Q: A phenylalanine on a strand of MecI, the bacterial methicillin resistance regulatory protein, lies against this nanobody's CDR3 loop. What surrounds it? I number each chain sequentially, without an antibody scheme.

Target: MEKELTKVELQLMNVLWDKEAAFVNDILEALPDPKPAYNTVSTFMRILVNKGFVDYKAMGKSHQYFPLVSREAYMDYFLSGVKNTFFRGSFQSMLSFFAKKENLSKKQMDELIALLNENKR

Starting binder: QVQLVESGGGLVQAGGSLRLSCAASRRLSKLNAVAWFRQAPGKEREFVAKIEILVSKPTYGDSVKGRFTISRDNAEYLVYLQMDSLKPEDTAVYYCAARRQASKSDAAELYDYWGQGTQVTVSS

The predicted pose of the binder on its target:
Amino acid sequence: MEKELTKVELQLMNVLWDKEAAFVNDILEALPDPKPAYNTVSTFMRILVNKGFVDYKAMGKSHQYFPLVSREAYMDYFLSGVKNTFFRGSFQSMLSFFAKKENLSKKQMDELIALLNENKR
Amino acid sequence: QVQLVESGGGLVQAGGSLRLSCAASRRLSKLNAVAWFRQAPGKEREFVAKIEILVSKPTYGDSVKGRFTISRDNAEYLVYLQMDSLKPEDTAVYYCAARRQASKSDAAELYDYWGQGTQVTVSS
Repeated sequence: MEKELTKVELQLMNVLWDKEAAFVNDILEALPDPKPAYNTVSTFMRILVNKGFVDYKAMGKSHQYFPLVSREAYMDYFLSGVKNTFFRGSFQSMLSFFAKKENLSKKQMDELIALLNENKR
Repeated sequence: QVQLVESGGGLVQAGGSLRLSCAASRRLSKLNAVAWFRQAPGKEREFVAKIEILVSKPTYGDSVKGRFTISRDNAEYLVYLQMDSLKPEDTAVYYCAARRQASKSDAAELYDYWGQGTQVTVSS
């Protein structure tokens, strides 16, 4: 099953995950300027329906779109892919990379390590 | 419209195992999740586990985590609940349910389709 989202598709899914259900106009209002055309968003919503990420309910003449895939489910899939592709499946390597990139202090790093050790139990 | 039928319930001694099955009348596409709920006499219906269909992501209620495993057969319209290390407190009617829309909540009211239930009894 193809589970990848493009940047635009993910942007639209983030709007939908925040709203839980939305019409195209609601999605447009939530997008940053410059806003895409109505028909452009409508086309991407149909693409997301065909990919199985979104479905809709008929509400009069309009469609109210909602996610079939939760944000958490997609995050797990996406992060597992990143971990496997770039960090040879090592969560420690992935965490270390992000901790280094964020310039975490020794105190912040020790707090993260303590938290991770609690979750091992 | 999806019809759900549970099977595999029965009587088992504490510490034993059962495997419940949920058969769907249609492919599980166009659904967010299939879940198991249970209801003991005199209690409210309790969320047990769900599997989100697109990525086969399981989620468990705290009372069953580590003892129960939810899974699905990709080639069949089946969802399973493997119940190990059963306790008398697990005695209940177990219901299969499905929902279309993803949600942060697992409240029973958010599930669109329900089976009729199967009895699980765990004796001391």

A: All structures and binding effects here are computed predictions, not experimental findings. That residue, target Phe66, meets binder Arg100 and Gln101. Binder Lys30 and Arg100 form salt bridges with target Asp55, while binder Asn32, Glu52 and Ala102 hydrogen-bond along the target's Pro67 to Ser70 stretch. CDR2 also rests against the helix that follows.

Q: With the start as our reference, does the variant with Glu52 to His and Ala102 to Trp retain less affinity?

A: Yes, it is predicted to retain less. In the reference, Glu52 hydrogen-bonds to target Ser70, and Ala102 pairs backbone to backbone with target Pro67. The variant cannot be placed reliably. Tryptophan may be too bulky for so close an approach, but either change could be responsible.

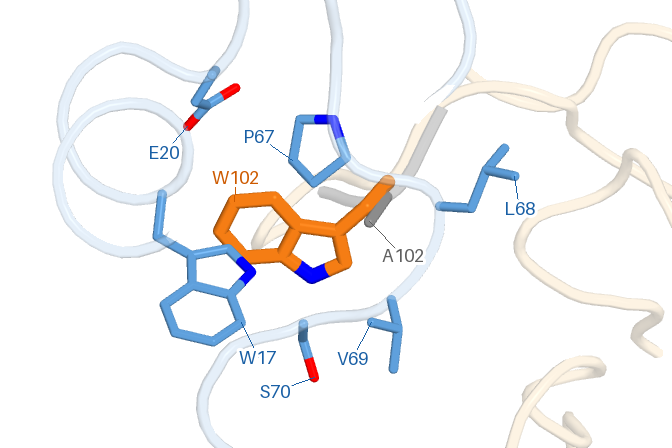
Ala102 to Trp, with the old side chain gray, the new one orange, and target residues including Pro67 and Ser70 blue. Only one of the repeated predictions is pictured each time, with dashes for its possible hydrogen bonds; the description keeps to bonds found in a majority of the models.

Q: Can the Lys30 to Arg variant out-bind the reference?

A: Yes, in the predictions it can, and it becomes the reference. Both side chains form a salt bridge from CDR1 to target Asp55. Arginine's broad, flat charged group may suit the carboxylate better, though the contacts show no difference.

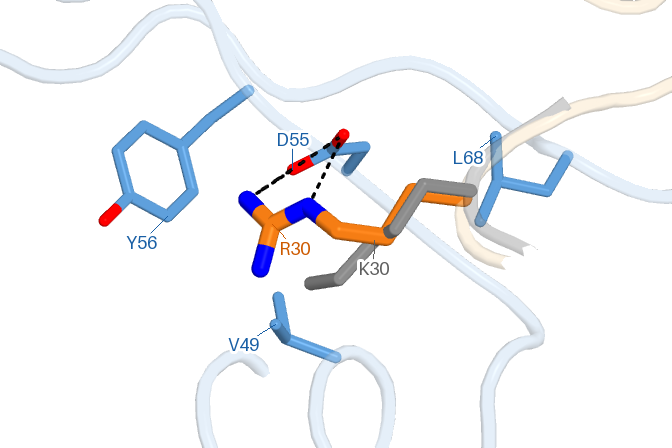
Lys30 to Arg beside target Val49, Asp55, Tyr56 and Leu68.

Q: Does binding survive Leu54 to Thr and Arg100 to Tyr intact?

A: No, predicted binding weakens greatly. Leu54 normally lies against target Phe53 and Val69, while Arg100 engages target Asp55, Phe66 and the Tyr56 backbone. The new arrangement is uncertain. Losing hydrophobic surface or positive charge could each plausibly explain the drop.

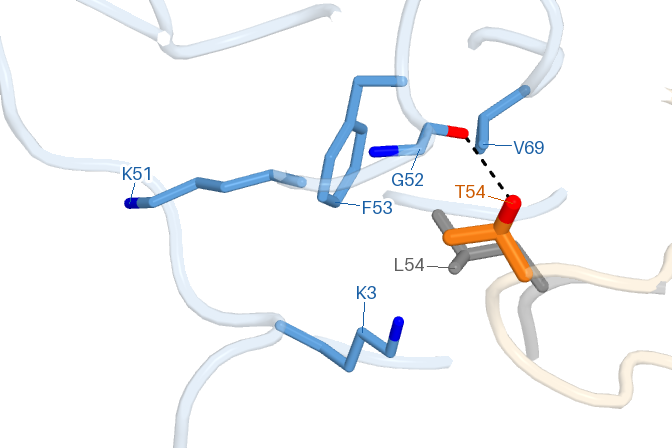
Leu54 to Thr near target Gly52, Phe53 and Val69.

Q: Are Asn32 to Tyr and Ala102 to Lys expected to increase affinity?

A: No, a large decrease is expected. Asn32 touches target Leu68 and hydrogen-bonds to its backbone, and Ala102 nestles against target Pro67, Val69 and Ser70. No dependable binding geometry emerges, so crowding by the larger replacements is only an inference.

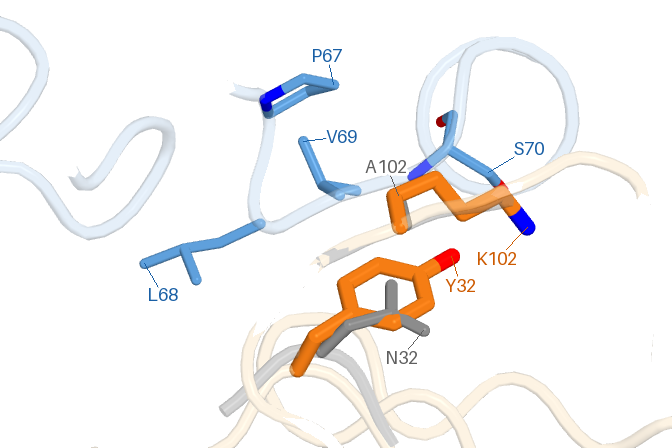
Asn32 to Tyr and Ala102 to Lys, overlaid on the reference pose beside target Pro67 through Ser70.

Q: Does Leu31 to Ile reduce binding?

A: Yes, it sharply reduces predicted binding. Leu31 only grazes target Leu68, and the variant's placement is unresolved, so contacts do not explain the loss. Branching nearer the backbone may disturb the shape of CDR1.

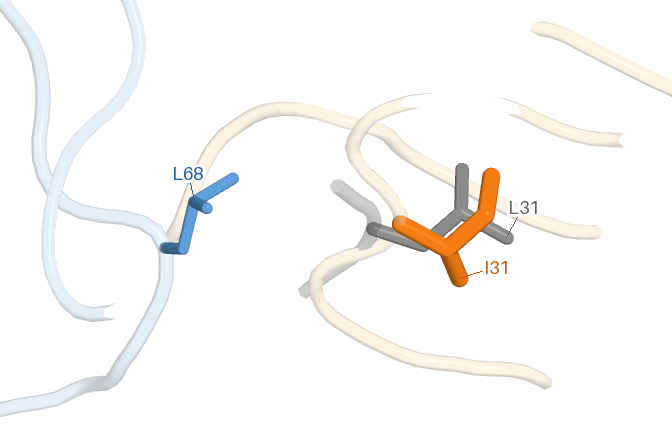
Leu31 to Ile, overlaid on the reference pose beside target Leu68.

Q: Does the variant with Glu52 to Ile and Lys57 to Leu retain less affinity than the reference?

A: Yes, far less is predicted. Glu52's hydrogen bonds to target Ser70 disappear, and Ile52 merely brushes target Val69. Leu57 still touches Ala73 and Asp76 on the target helix, but cannot make lysine's salt bridge to Asp76. Binder Val55 and Ala102 also lose some packing, though Leu54 gains target Gly52. This patch seems to prefer polar partners.

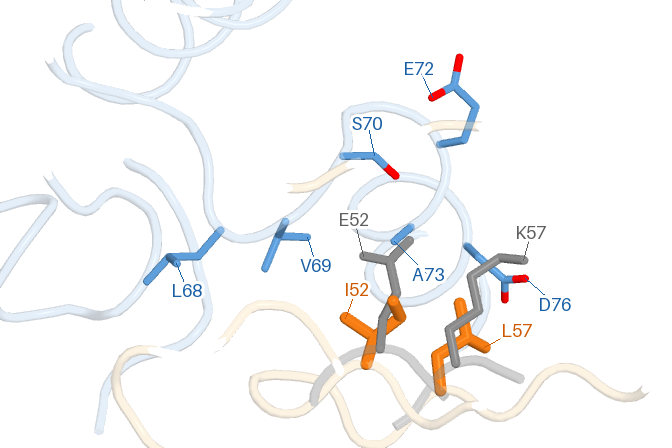
Glu52 to Ile and Lys57 to Leu near target Val69, Ser70, Ala73 and Asp76.

Q: Can the Val34 to Ile variant out-bind the reference?

A: No, the prediction is roughly a tie, so Val34 stays. Neither side chain keeps a steady contact with MecI, and the binder apparently accommodates the extra carbon.

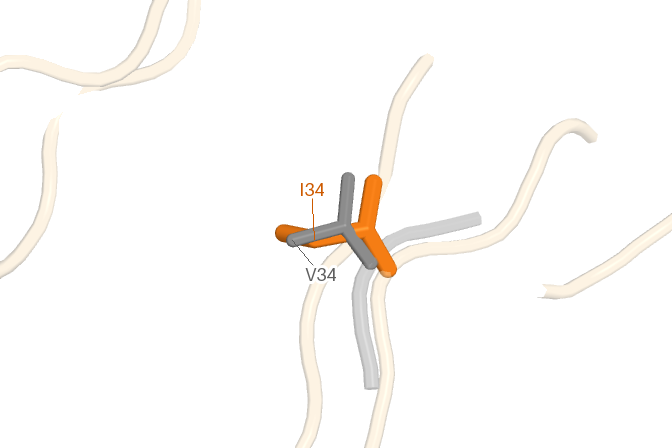
Val34 to Ile, with no target residue near enough to show.

Q: Does binding survive Leu31 to Gln and Glu52 to Leu intact?

A: No, modelled binding weakens severely, leaving no trustworthy pose. Leucine's side chain cannot replace Glu52's hydrogen bonds to target Ser70. Yet position 31, despite its faint contact with target Leu68, is sensitive even to isoleucine, so either change may contribute.

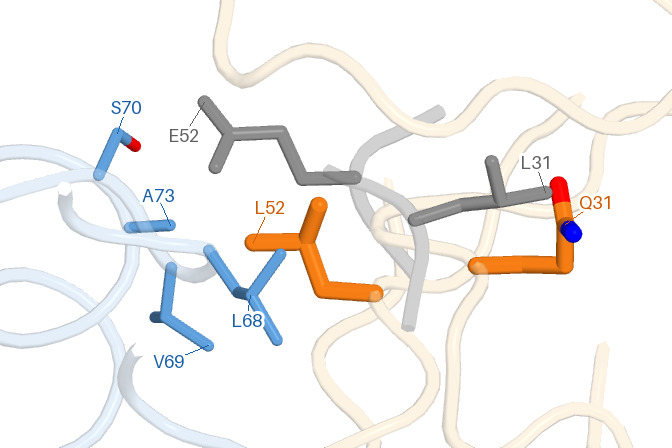
Leu31 to Gln and Glu52 to Leu near target Leu68, Val69, Ser70 and Ala73.

Q: Are Lys57 to Arg and Gln101 to Arg expected to increase affinity?

A: Yes, an increase is expected, and both join Arg30 in the reference. Arg57 keeps the salt bridge to target Asp76. Arg101 stays against target Phe66 but loses glutamine's hydrogen bond to the target Glu20 backbone. Binder Ser103 and the Lys104 backbone now bond to Glu20, while some hydrophobic contacts elsewhere lapse. CDR3 may settle more favorably, but neither change can be credited alone.

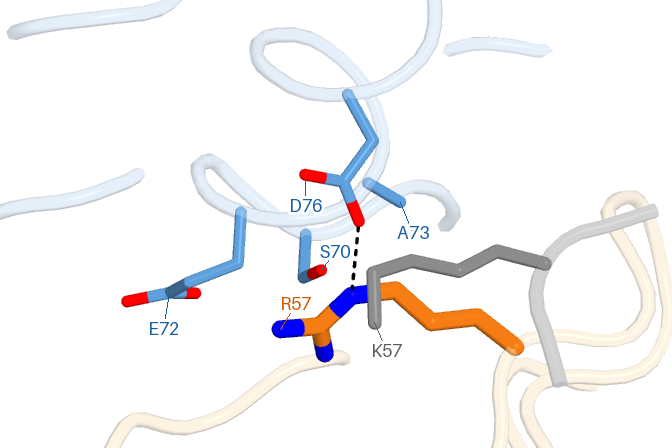
Lys57 to Arg beside target Ser70, Glu72, Ala73 and Asp76.

Q: Do Arg30 to Lys and Arg100 to Trp reduce binding?

A: Yes, they reduce computed binding. Both salt bridges to target Asp55 vanish. Lys30 instead bonds to the target Val49 backbone, while Trp100 hydrogen-bonds to Asp55 and spreads over target Tyr56, Lys57 and Phe66. The bonds to target Glu20 go too. Added packing apparently cannot repay these losses, though undoing the favorable Arg30 may itself account for some of the decline.

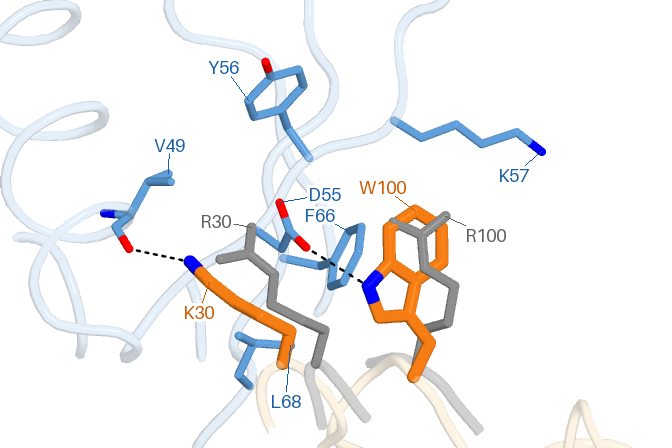
Arg30 to Lys and Arg100 to Trp near target Val49, Asp55, Tyr56 and Phe66.

Q: Does the Arg99 to Gln variant retain less affinity than the reference?

A: Yes, it is modelled to retain less. Neither residue consistently touches MecI, but binder Asn32 and Arg100 lose their hydrogen bonds to the target backbone at Leu68 and Tyr56. Arg99 may help hold the binding loops in position.

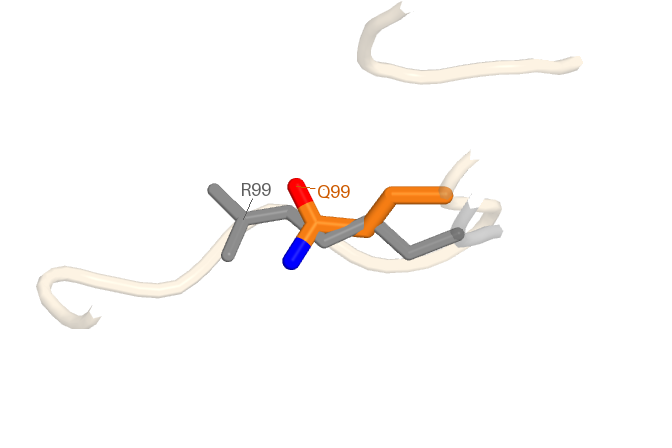
Arg99 to Gln, with no target residue within drawing range.

Q: Can the variant with Arg101 to Asn and Ser103 to Phe out-bind the reference?

A: Yes, it is predicted to, and both changes carry forward. Asn101 maintains contact with target Phe66. Phe103 trades serine's hydrogen bond to target Glu20 for packing against both Glu20 and Phe66, plausibly covering more of that aromatic ring. Binder Leu54, Val55 and Ala102 also pick up target Met1, Tyr77 and Leu68, respectively.

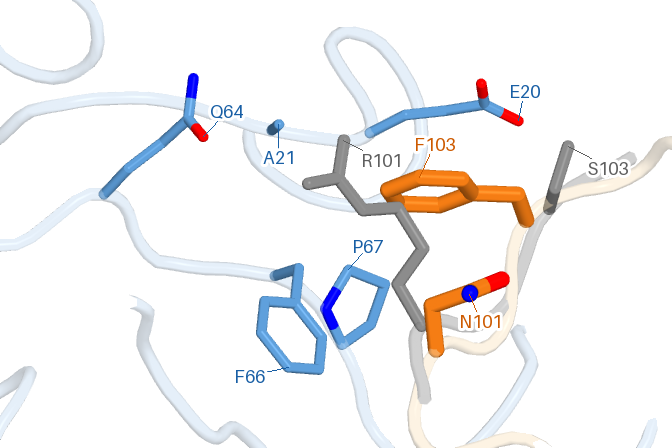
Arg101 to Asn and Ser103 to Phe near target Glu20, Ala21, Phe66 and Pro67.

Q: Does binding survive Asn32 to Met and Phe103 to Arg intact?

A: No, it is expected to weaken greatly, and the new contacts are uncertain. Methionine lacks the amide that Asn32 offers the target Leu68 backbone, and arginine removes the ring lying against target Glu20 and Phe66. Any attraction to Glu20 seems insufficient to rescue the pair.

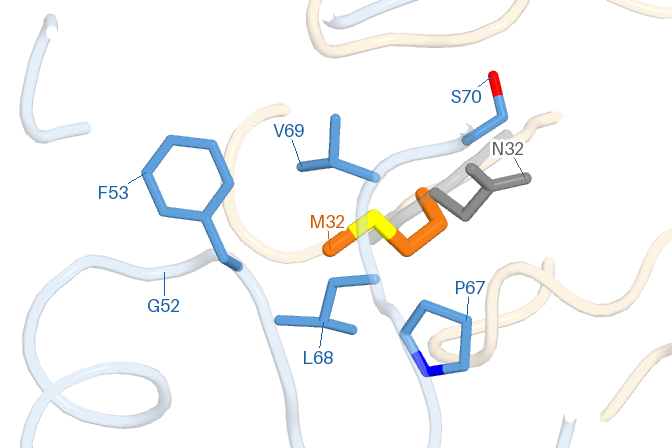
Asn32 to Met, overlaid on the reference pose near target Phe53, Leu68 and Val69.

Q: Are Arg57 to Glu and Arg100 to Gly expected to increase affinity?

A: No, a steep decrease is expected. Arg57 rests against target Glu72 in this reference, so glutamate would probably be repelled by that acidic helix. Glycine removes the side chain spanning target Asp55, Tyr56 and Phe66. Without a reliable pose, both explanations remain tentative.

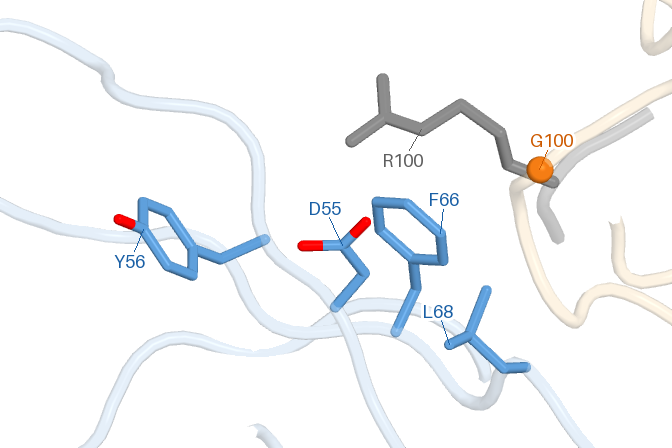
Arg100 to Gly, overlaid on the reference pose beside target Asp55, Tyr56, Phe66 and Leu68.

Q: Does Asn101 to Arg reduce binding?

A: Yes, it reduces predicted binding. Either residue touches target Phe66, but with arginine, binder Ala102 loses target Leu68 and Val69, and Phe103 loses target Glu20, although CDR2 gains contacts. This single change shows that asparagine is favored when Phe103 is present, perhaps because it lets CDR3 sit closer.

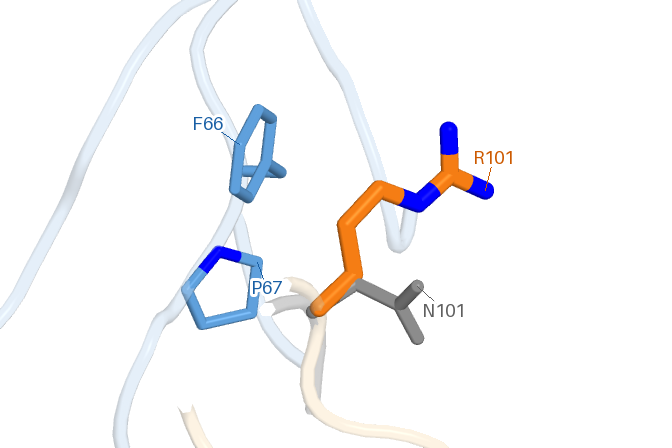
Asn101 to Arg beside target Phe66 and Pro67.

Q: Which design comes out best overall?

A: The one carrying Lys30 to Arg, Lys57 to Arg, Gln101 to Asn and Ser103 to Phe. It is predicted to bind far better than the start, with moderate confidence in its interface.

Final binder: QVQLVESGGGLVQAGGSLRLSCAASRRLSRLNAVAWFRQAPGKEREFVAKIEILVSRPTYGDSVKGRFTISRDNAEYLVYLQMDSLKPEDTAVYYCAARRNAFKSDAAELYDYWGQGTQVTVSS

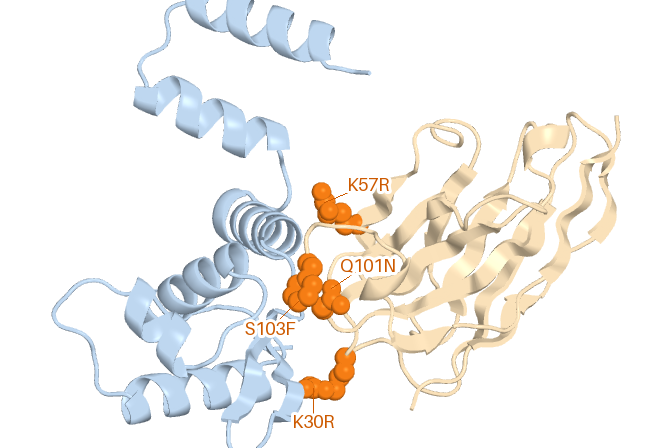
The final complex, with MecI pale blue, the binder pale orange, and side chains that differ from the start as orange spheres.

Q: What does this target want from a binder?

A: The predictions favor Arg100 reaching target Asp55 and the Tyr56 backbone, with compact Asn101 and aromatic Phe103 joining it around target Phe66. Along target Pro67 to Ser70, they favor small Ala102 and hydrogen-bonding Asn32 and Glu52. Binder Leu54 and Val55 supply hydrophobic contact nearby. Arginine is preferred at binder position 30 and accompanies a gain at 57, although neither keeps a steady salt bridge in the final model.

Many of these preferences rest on paired changes. With that caution, the predictions argue against bulk at binder positions 32 and 102, hydrophobic residues at 52, and losing positive charge at 57 or 100. They also favor preserving Leu31 and Arg99, which matter despite having little or no contact with the target.